A phenylalanine at the start of a helix, flanked by an aspartate-bearing loop and a nearby glutamate, marks this site on ClpS, the ATP-dependent Clp protease adaptor from Bacteroidota. The binder was a helical miniprotein of 66 residues. All structures and verdicts here came from computation, and no affinity was measured.

Target sequence: MFIDQKTEGEVREEVISTTKDIKDLILFNDDVHTFDFVIKSLMRICSHSAEQAEQSAYIVHNNGKCTVKHGEVSKIKPMCKALTDQGLTAEVK

Starting binder: SAAERHFRLGAQFFVKVAREAERARKTDPARARRKVKLAEKEGAILLERIRENPKLLEIFKEVANQ

That phenylalanine is the target's F35. The binder's first helix lay against it and against the target's E54, H61 and N62. Its second helix followed the target's loop from D31 to T34 and reached D36. Each trial mutated the baseline, meaning the best design so far, and its mutations were kept only if the prediction improved.

## Trial 1: Positions 13 and 42

The binder received F to W at position 13 and E to A at position 42. F13, in helix 1, had packed against the target's F35 and H61, while E42, in helix 2, had hydrogen-bonded to the backbone of F35. The variant was predicted to bind far worse, with no reliable placement on the target. Tryptophan may have been too bulky, and alanine has no side-chain group for hydrogen bonding. Either could have been responsible.

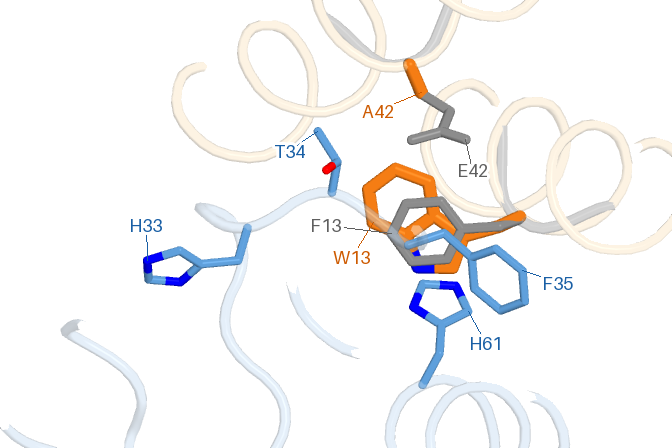
F to W at position 13 and E to A at position 42, overlaid on the earlier pose, with old side chains gray, new ones orange and target H33, T34, F35 and H61 blue. The close-ups each come from a single predicted structure, whose polar contacts are dashed; the text goes by what most predictions agree on, which may be fewer bonds.

## Trial 2: Positions 16 and 35

Two binder lysines were replaced, K to D at position 16 and K to T at position 35. K16 had rested on the target's H61 and N62, and K35 had packed and formed a salt bridge with its D31. Predicted binding was far worse, and the binder's position became uncertain. Both replacements are shorter and give up a positive charge, plausibly a poor match for an acidic site.

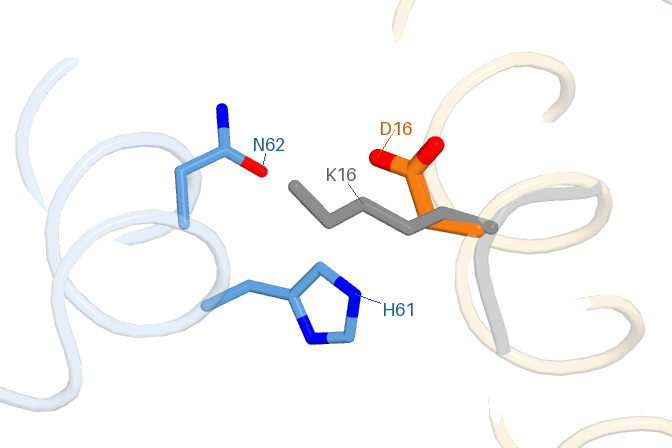
K to D at position 16, overlaid on the earlier pose near target H61 and N62.

## Trial 3: Positions 13 and 42 again

The mutations were F to L at position 13 and E to L at position 42, replacing the ring against the target's F35 and H61 and the hydrogen bond to its backbone. This pair was predicted to bind far worse and gave no dependable complex. Leucine offers neither a flat aromatic face nor a polar tip, though the two losses could not be weighed separately.

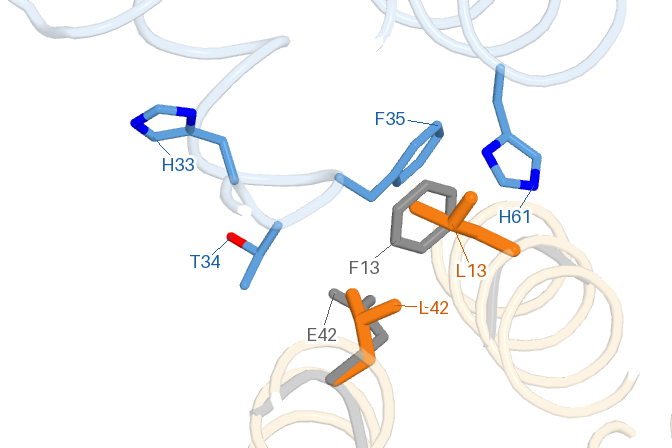
F to L at position 13 and E to L at position 42, overlaid on the earlier pose near target H33, T34, F35 and H61.

## Trial 4: Positions 34 and 35

Helix 2 received R to Q at position 34 and K to Y at position 35. The binder's R34 had only grazed the target's D31, whereas K35 had formed a salt bridge with it. The design was predicted to bind far worse, and no convincing arrangement emerged. Removing two positive charges beside an aspartate was a likely cause.

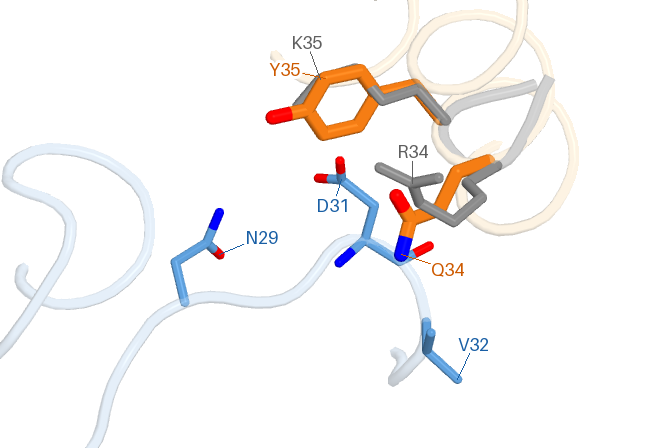
R to Q at position 34 and K to Y at position 35, overlaid on the earlier pose near target N29, D31 and V32.

## Trial 5: Positions 6 and 38

H to Q at position 6 came with L to I at position 38. In helix 1, H6 had packed on the target's F35 and E54 and hydrogen-bonded to D36 and E54. In helix 2, L38 had lain against the target's D31, H33 and T34. Binding was predicted to be far worse, with no trustworthy pose. Even modest swaps alter shape: glutamine lacks histidine's ring, and isoleucine branches closer to the backbone than leucine. Either might have spoiled the fit.

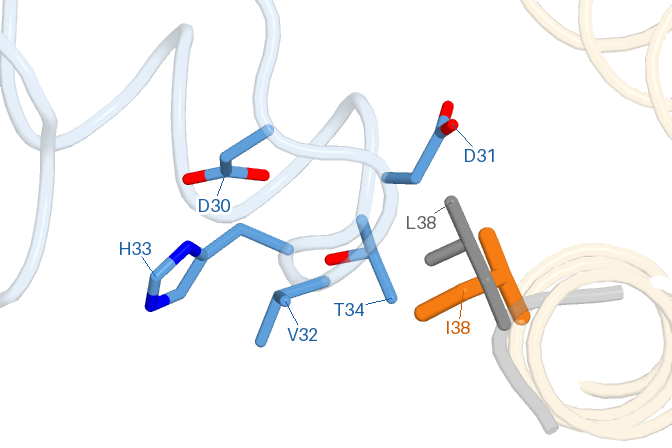
L to I at position 38, beside target D30, D31, V32, H33 and T34.

## Trial 6: Position 17

The sole mutation was V to Y at position 17, where the helix 1 valine had packed against the target's H61. On its own, it was predicted to make binding far worse, and the binder could not be placed with confidence. There may have been too little room for a large ring.

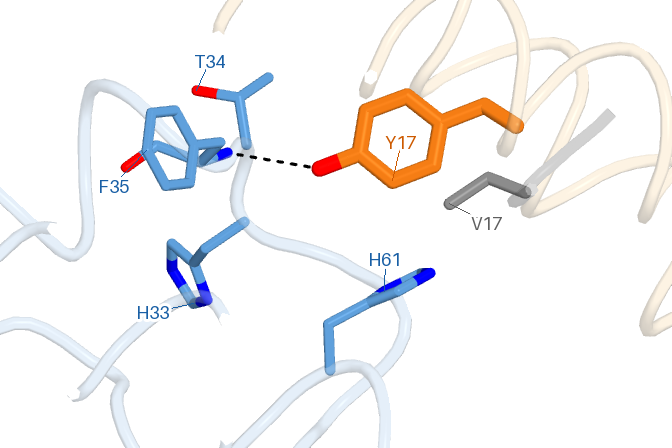
V to Y at position 17, with target H33, T34, F35 and H61.

## Trial 7: Positions 10 and 38

This trial combined G to S at position 10 with L to N at position 38. The binder's G10 had just brushed the target's F35, and L38 had packed along its loop. The combination was predicted to bind far worse and had no well-defined pose. Serine may have crowded F35, or the polar asparagine may have been a poor substitute for leucine's hydrophobic surface.

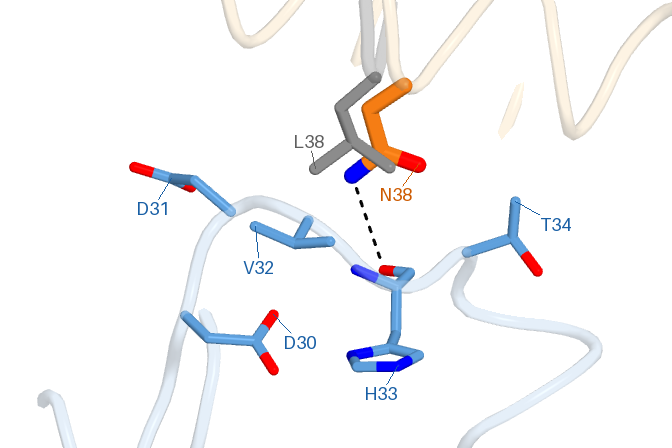
L to N at position 38, beside target D30, D31, V32, H33 and T34.

## Trial 8: Position 49

In helix 2, R to K at position 49 replaced an arginine that had formed a salt bridge with the target's D36. The variant was predicted to bind better and became the baseline. K49 kept the bridge, and the binder's E42 gained packing against the target's T34. The slimmer lysine perhaps let the helix settle more closely while preserving the charge pair.

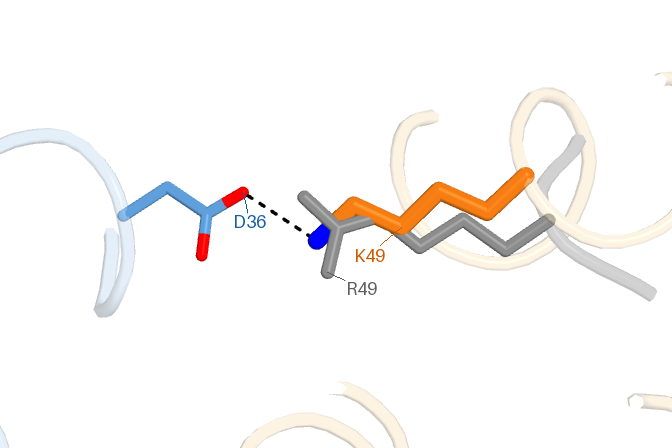
R to K at position 49, beside target D36.

## Trial 9: Positions 5 and 17

Helix 1 received R to V at position 5 and V to K at position 17. R5 had made a salt bridge with the target's E54, and V17 by now only skimmed its H61. Together they were predicted to bind far worse. V5 made no consistent target contact, K17 paired with the target's D31, and the binder's E42 lost its packing on T34. The new salt bridge apparently did not make up for what was disturbed.

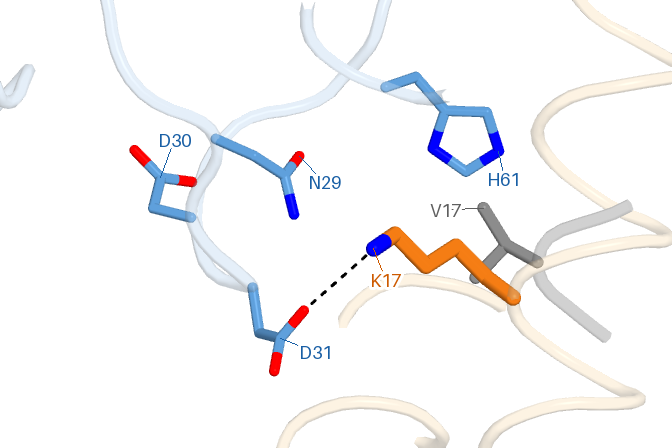
V to K at position 17, with target N29, D30, D31 and H61.

## Trial 10: Position 9

L to H at position 9 changed a helix 1 leucine that had packed on the target's F35 and E54. The prediction was for far worse binding. Yet H9 kept both contacts, reached the target's Y58 and hydrogen-bonded to E54. The binder's H6 also gained a backbone hydrogen bond with E54, although E42 lost its packing on T34. These contacts did not readily explain the drop. Partly burying a polar ring may have cost more than the new bonds repaid.

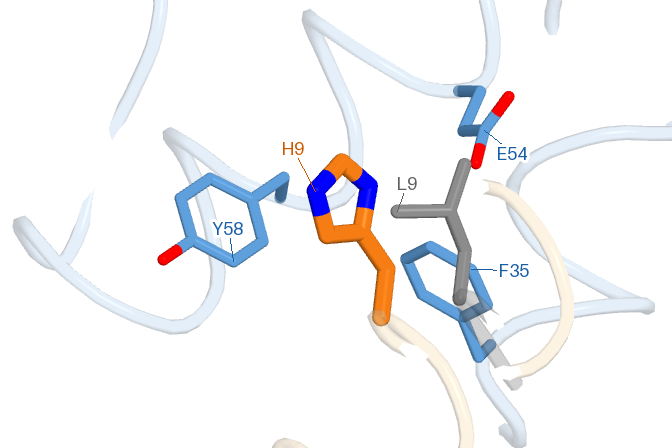
L to H at position 9, beside target F35, E54 and Y58.

## Trial 11: Positions 5 and 35

The binder received R to L at position 5 and K to L at position 35. The old residues had formed salt bridges with the target's E54 and D31, respectively. The double mutant was predicted to bind far worse, without a credible docked position. Leucine cannot pair with a carboxylate, so both helices probably lost an electrostatic anchor at once.

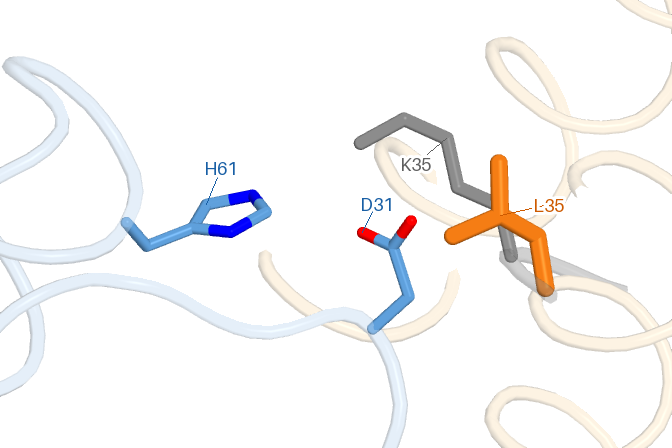
K to L at position 35, with target D31 and H61.

## Trial 12: Positions 42 and 58

E to Q at position 42 was paired with E to D at position 58. The binder's E42 had packed on the target's T34 and F35 and hydrogen-bonded to the F35 backbone. E58, in helix 3, had no lasting target contact. This design was predicted to bind better, and both mutations entered the baseline.

Q42 lost the packing but kept the backbone bond and added a hydrogen bond to the target's D36. The binder's F13 gained packing on T34, and I45 on D36, while D58 stayed out of contact. An amide can donate a hydrogen bond to an aspartate that a glutamate would repel, making Q42 the likelier contributor, though it was not tested alone.

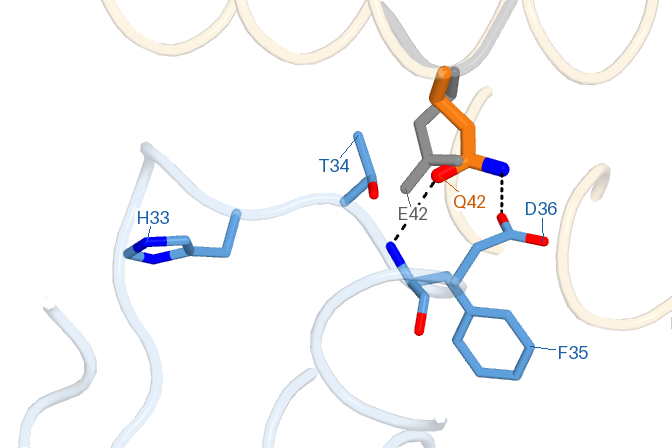
E to Q at position 42, beside target H33, T34, F35 and D36.

## Trial 13: Positions 12 and 61

The mutations were Q to M at position 12 and K to I at position 61. In helix 1, Q12 had lightly touched the target's Y58, while K61 in helix 3 had no regular contact with the target. Better binding was predicted, and the pair was carried forward. M12 packed on Y58, and I61 remained outside the interface. Methionine's flexible, nonpolar chain suits an aromatic face, which may explain the gain, but an indirect effect of I61 could not be excluded.

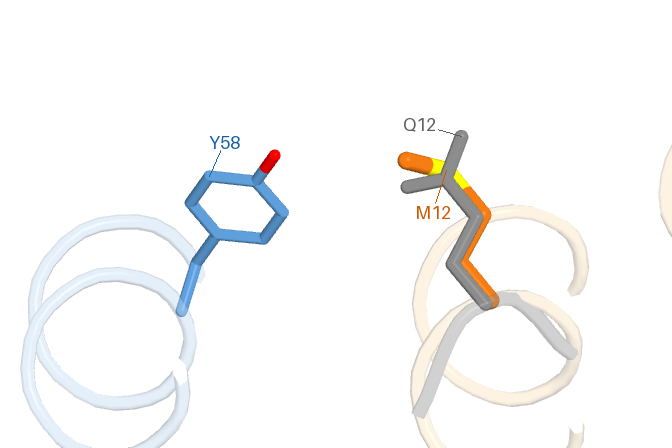
Q to M at position 12, beside target Y58.

## Trial 14: Position 5

R to F at position 5 replaced an arginine that, in this baseline, bridged to both E51 and E54 of the target. The variant was predicted to bind worse. F5 made only glancing contact with E54, though the binder's H6 gained packing there. Because this mutation stood alone, it gave more direct evidence that the two glutamates favored a positive partner over a hydrophobic one.

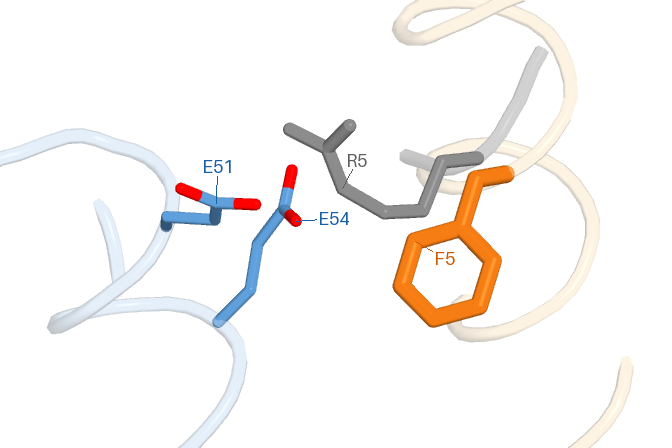
R to F at position 5, beside target E51 and E54.

## Trial 15: Positions 9 and 16

Helix 1 received L to W at position 9 and K to Y at position 16. L9 had packed on the target's F35, E54 and Y58, and K16 on its N62. The binder was predicted to bind far worse and adopted a different pose. W9 hydrogen-bonded to the backbone of the target's H33 and packed on T34, F35, A57 and H61, while Y16 lay on F35 and E54. The original arrangement probably could not accommodate one or both rings.

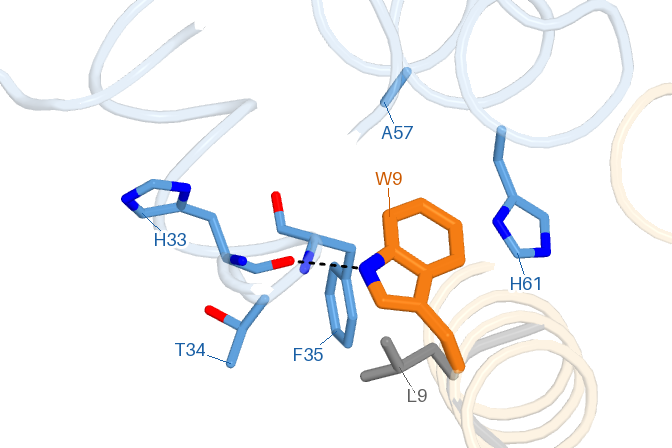
L to W at position 9, with the old binder overlaid on the new pose near target H33, T34, F35, A57 and H61.

## Trial 16: Position 9

L to Q at position 9 altered only the leucine resting on the target's F35, E54 and Y58. Predicted binding became far worse, and the pose changed. Q9 instead packed on the target's D31 and hydrogen-bonded to its backbone. Taken with histidine and tryptophan, this suggested that the original pose depended on a medium-sized, fully nonpolar side chain here.

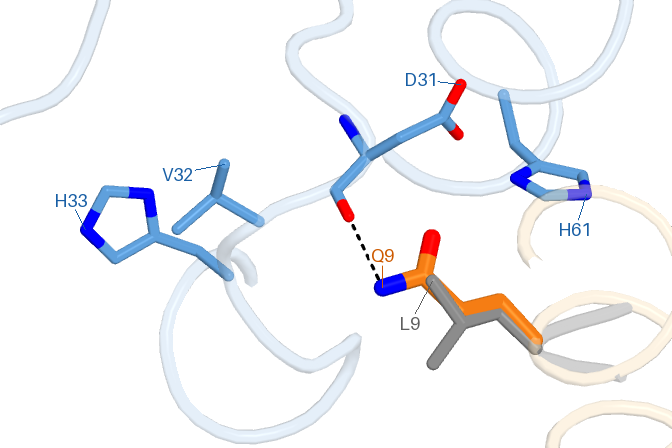
L to Q at position 9, with the old binder overlaid on the new pose near target D31, V32, H33 and H61.

## Trial 17: Positions 35 and 38

Helix 2 received K to R at position 35 and L to P at position 38. The binder's K35 had paired with the target's D31, and L38 had covered D31, H33 and T34. The variant was predicted to bind far worse, leaving its placement unresolved. Arginine preserves the charge, whereas proline disrupts helical hydrogen bonding, so proline was the stronger suspect, although neither was isolated.

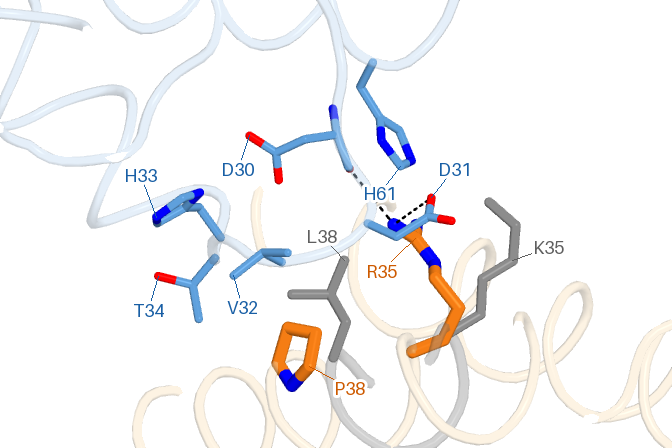
K to R at position 35 and L to P at position 38, with target D30, D31, V32, H33, T34 and H61.

## Trial 18: Positions 10 and 42

G to A at position 10 accompanied Q to E at position 42. The binder's G10 had sat at the edge of contact with the target's F35, and Q42 had hydrogen-bonded to the F35 backbone and to D36. The pair was predicted to bind far worse.

A10 packed on F35. E42 kept the backbone bond and packed on T34, but lost the bond to D36. The F13 contact with T34 and the I45 contact with D36, both gained in trial 12, also disappeared. This reversal supported a role for glutamine, though alanine's added methyl group may also have pushed the surfaces apart.

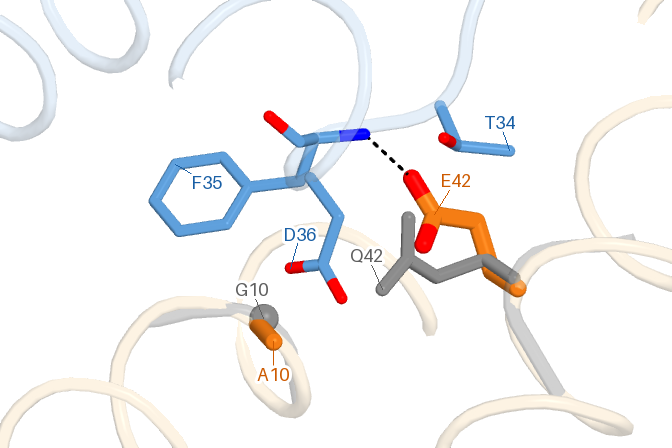
G to A at position 10 and Q to E at position 42, beside target T34, F35 and D36.

## The resulting design and what the target wants

The best design overall came from trial 13. It carried Q to M at position 12, E to Q at position 42, R to K at position 49, E to D at position 58 and K to I at position 61. It was predicted to bind far better than the starting binder, with a confidently modelled interface.

Final binder: SAAERHFRLGAMFFVKVAREAERARKTDPARARRKVKLAEKQGAILLEKIRENPKLLDIFIEVANQ

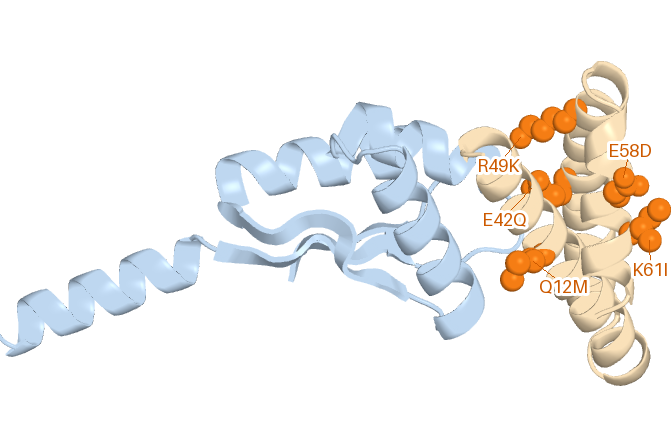
The final complex, with the target pale blue, the binder pale orange and side chains that differ from the start shown as orange spheres.

The predictions favored hydrophobic packing around the target's F35 and Y58, supplied by the binder's L9, M12 and F13. Leucine at position 9 had the clearest support. The binder's L38 and I45 extended the packing along the target's loop and onto D36, and K16 rested on N62.

Around this patch, the predictions favored positive charges and hydrogen-bond donors facing the target's acids: the binder's R5 at E51 and E54, K35 at D31, K49 at D36, H6 at D36 and E54, and neutral Q42 at D36 and the F35 backbone. The binder's K41 also hydrogen-bonded to the backbone of the target's V32, but was never varied.

Single mutations argued against polar residues at position 9, a large ring at 17 and a hydrophobic replacement at 5. Paired mutations argued, less decisively, against removing the charge at 35, placing an acid or nonpolar residue at 42, enlarging G10, or replacing H6, F13, K16 or L38. Throughout, extra contacts were no guarantee of better predicted binding, and the favored designs kept the existing packing and salt bridges while refining their surroundings.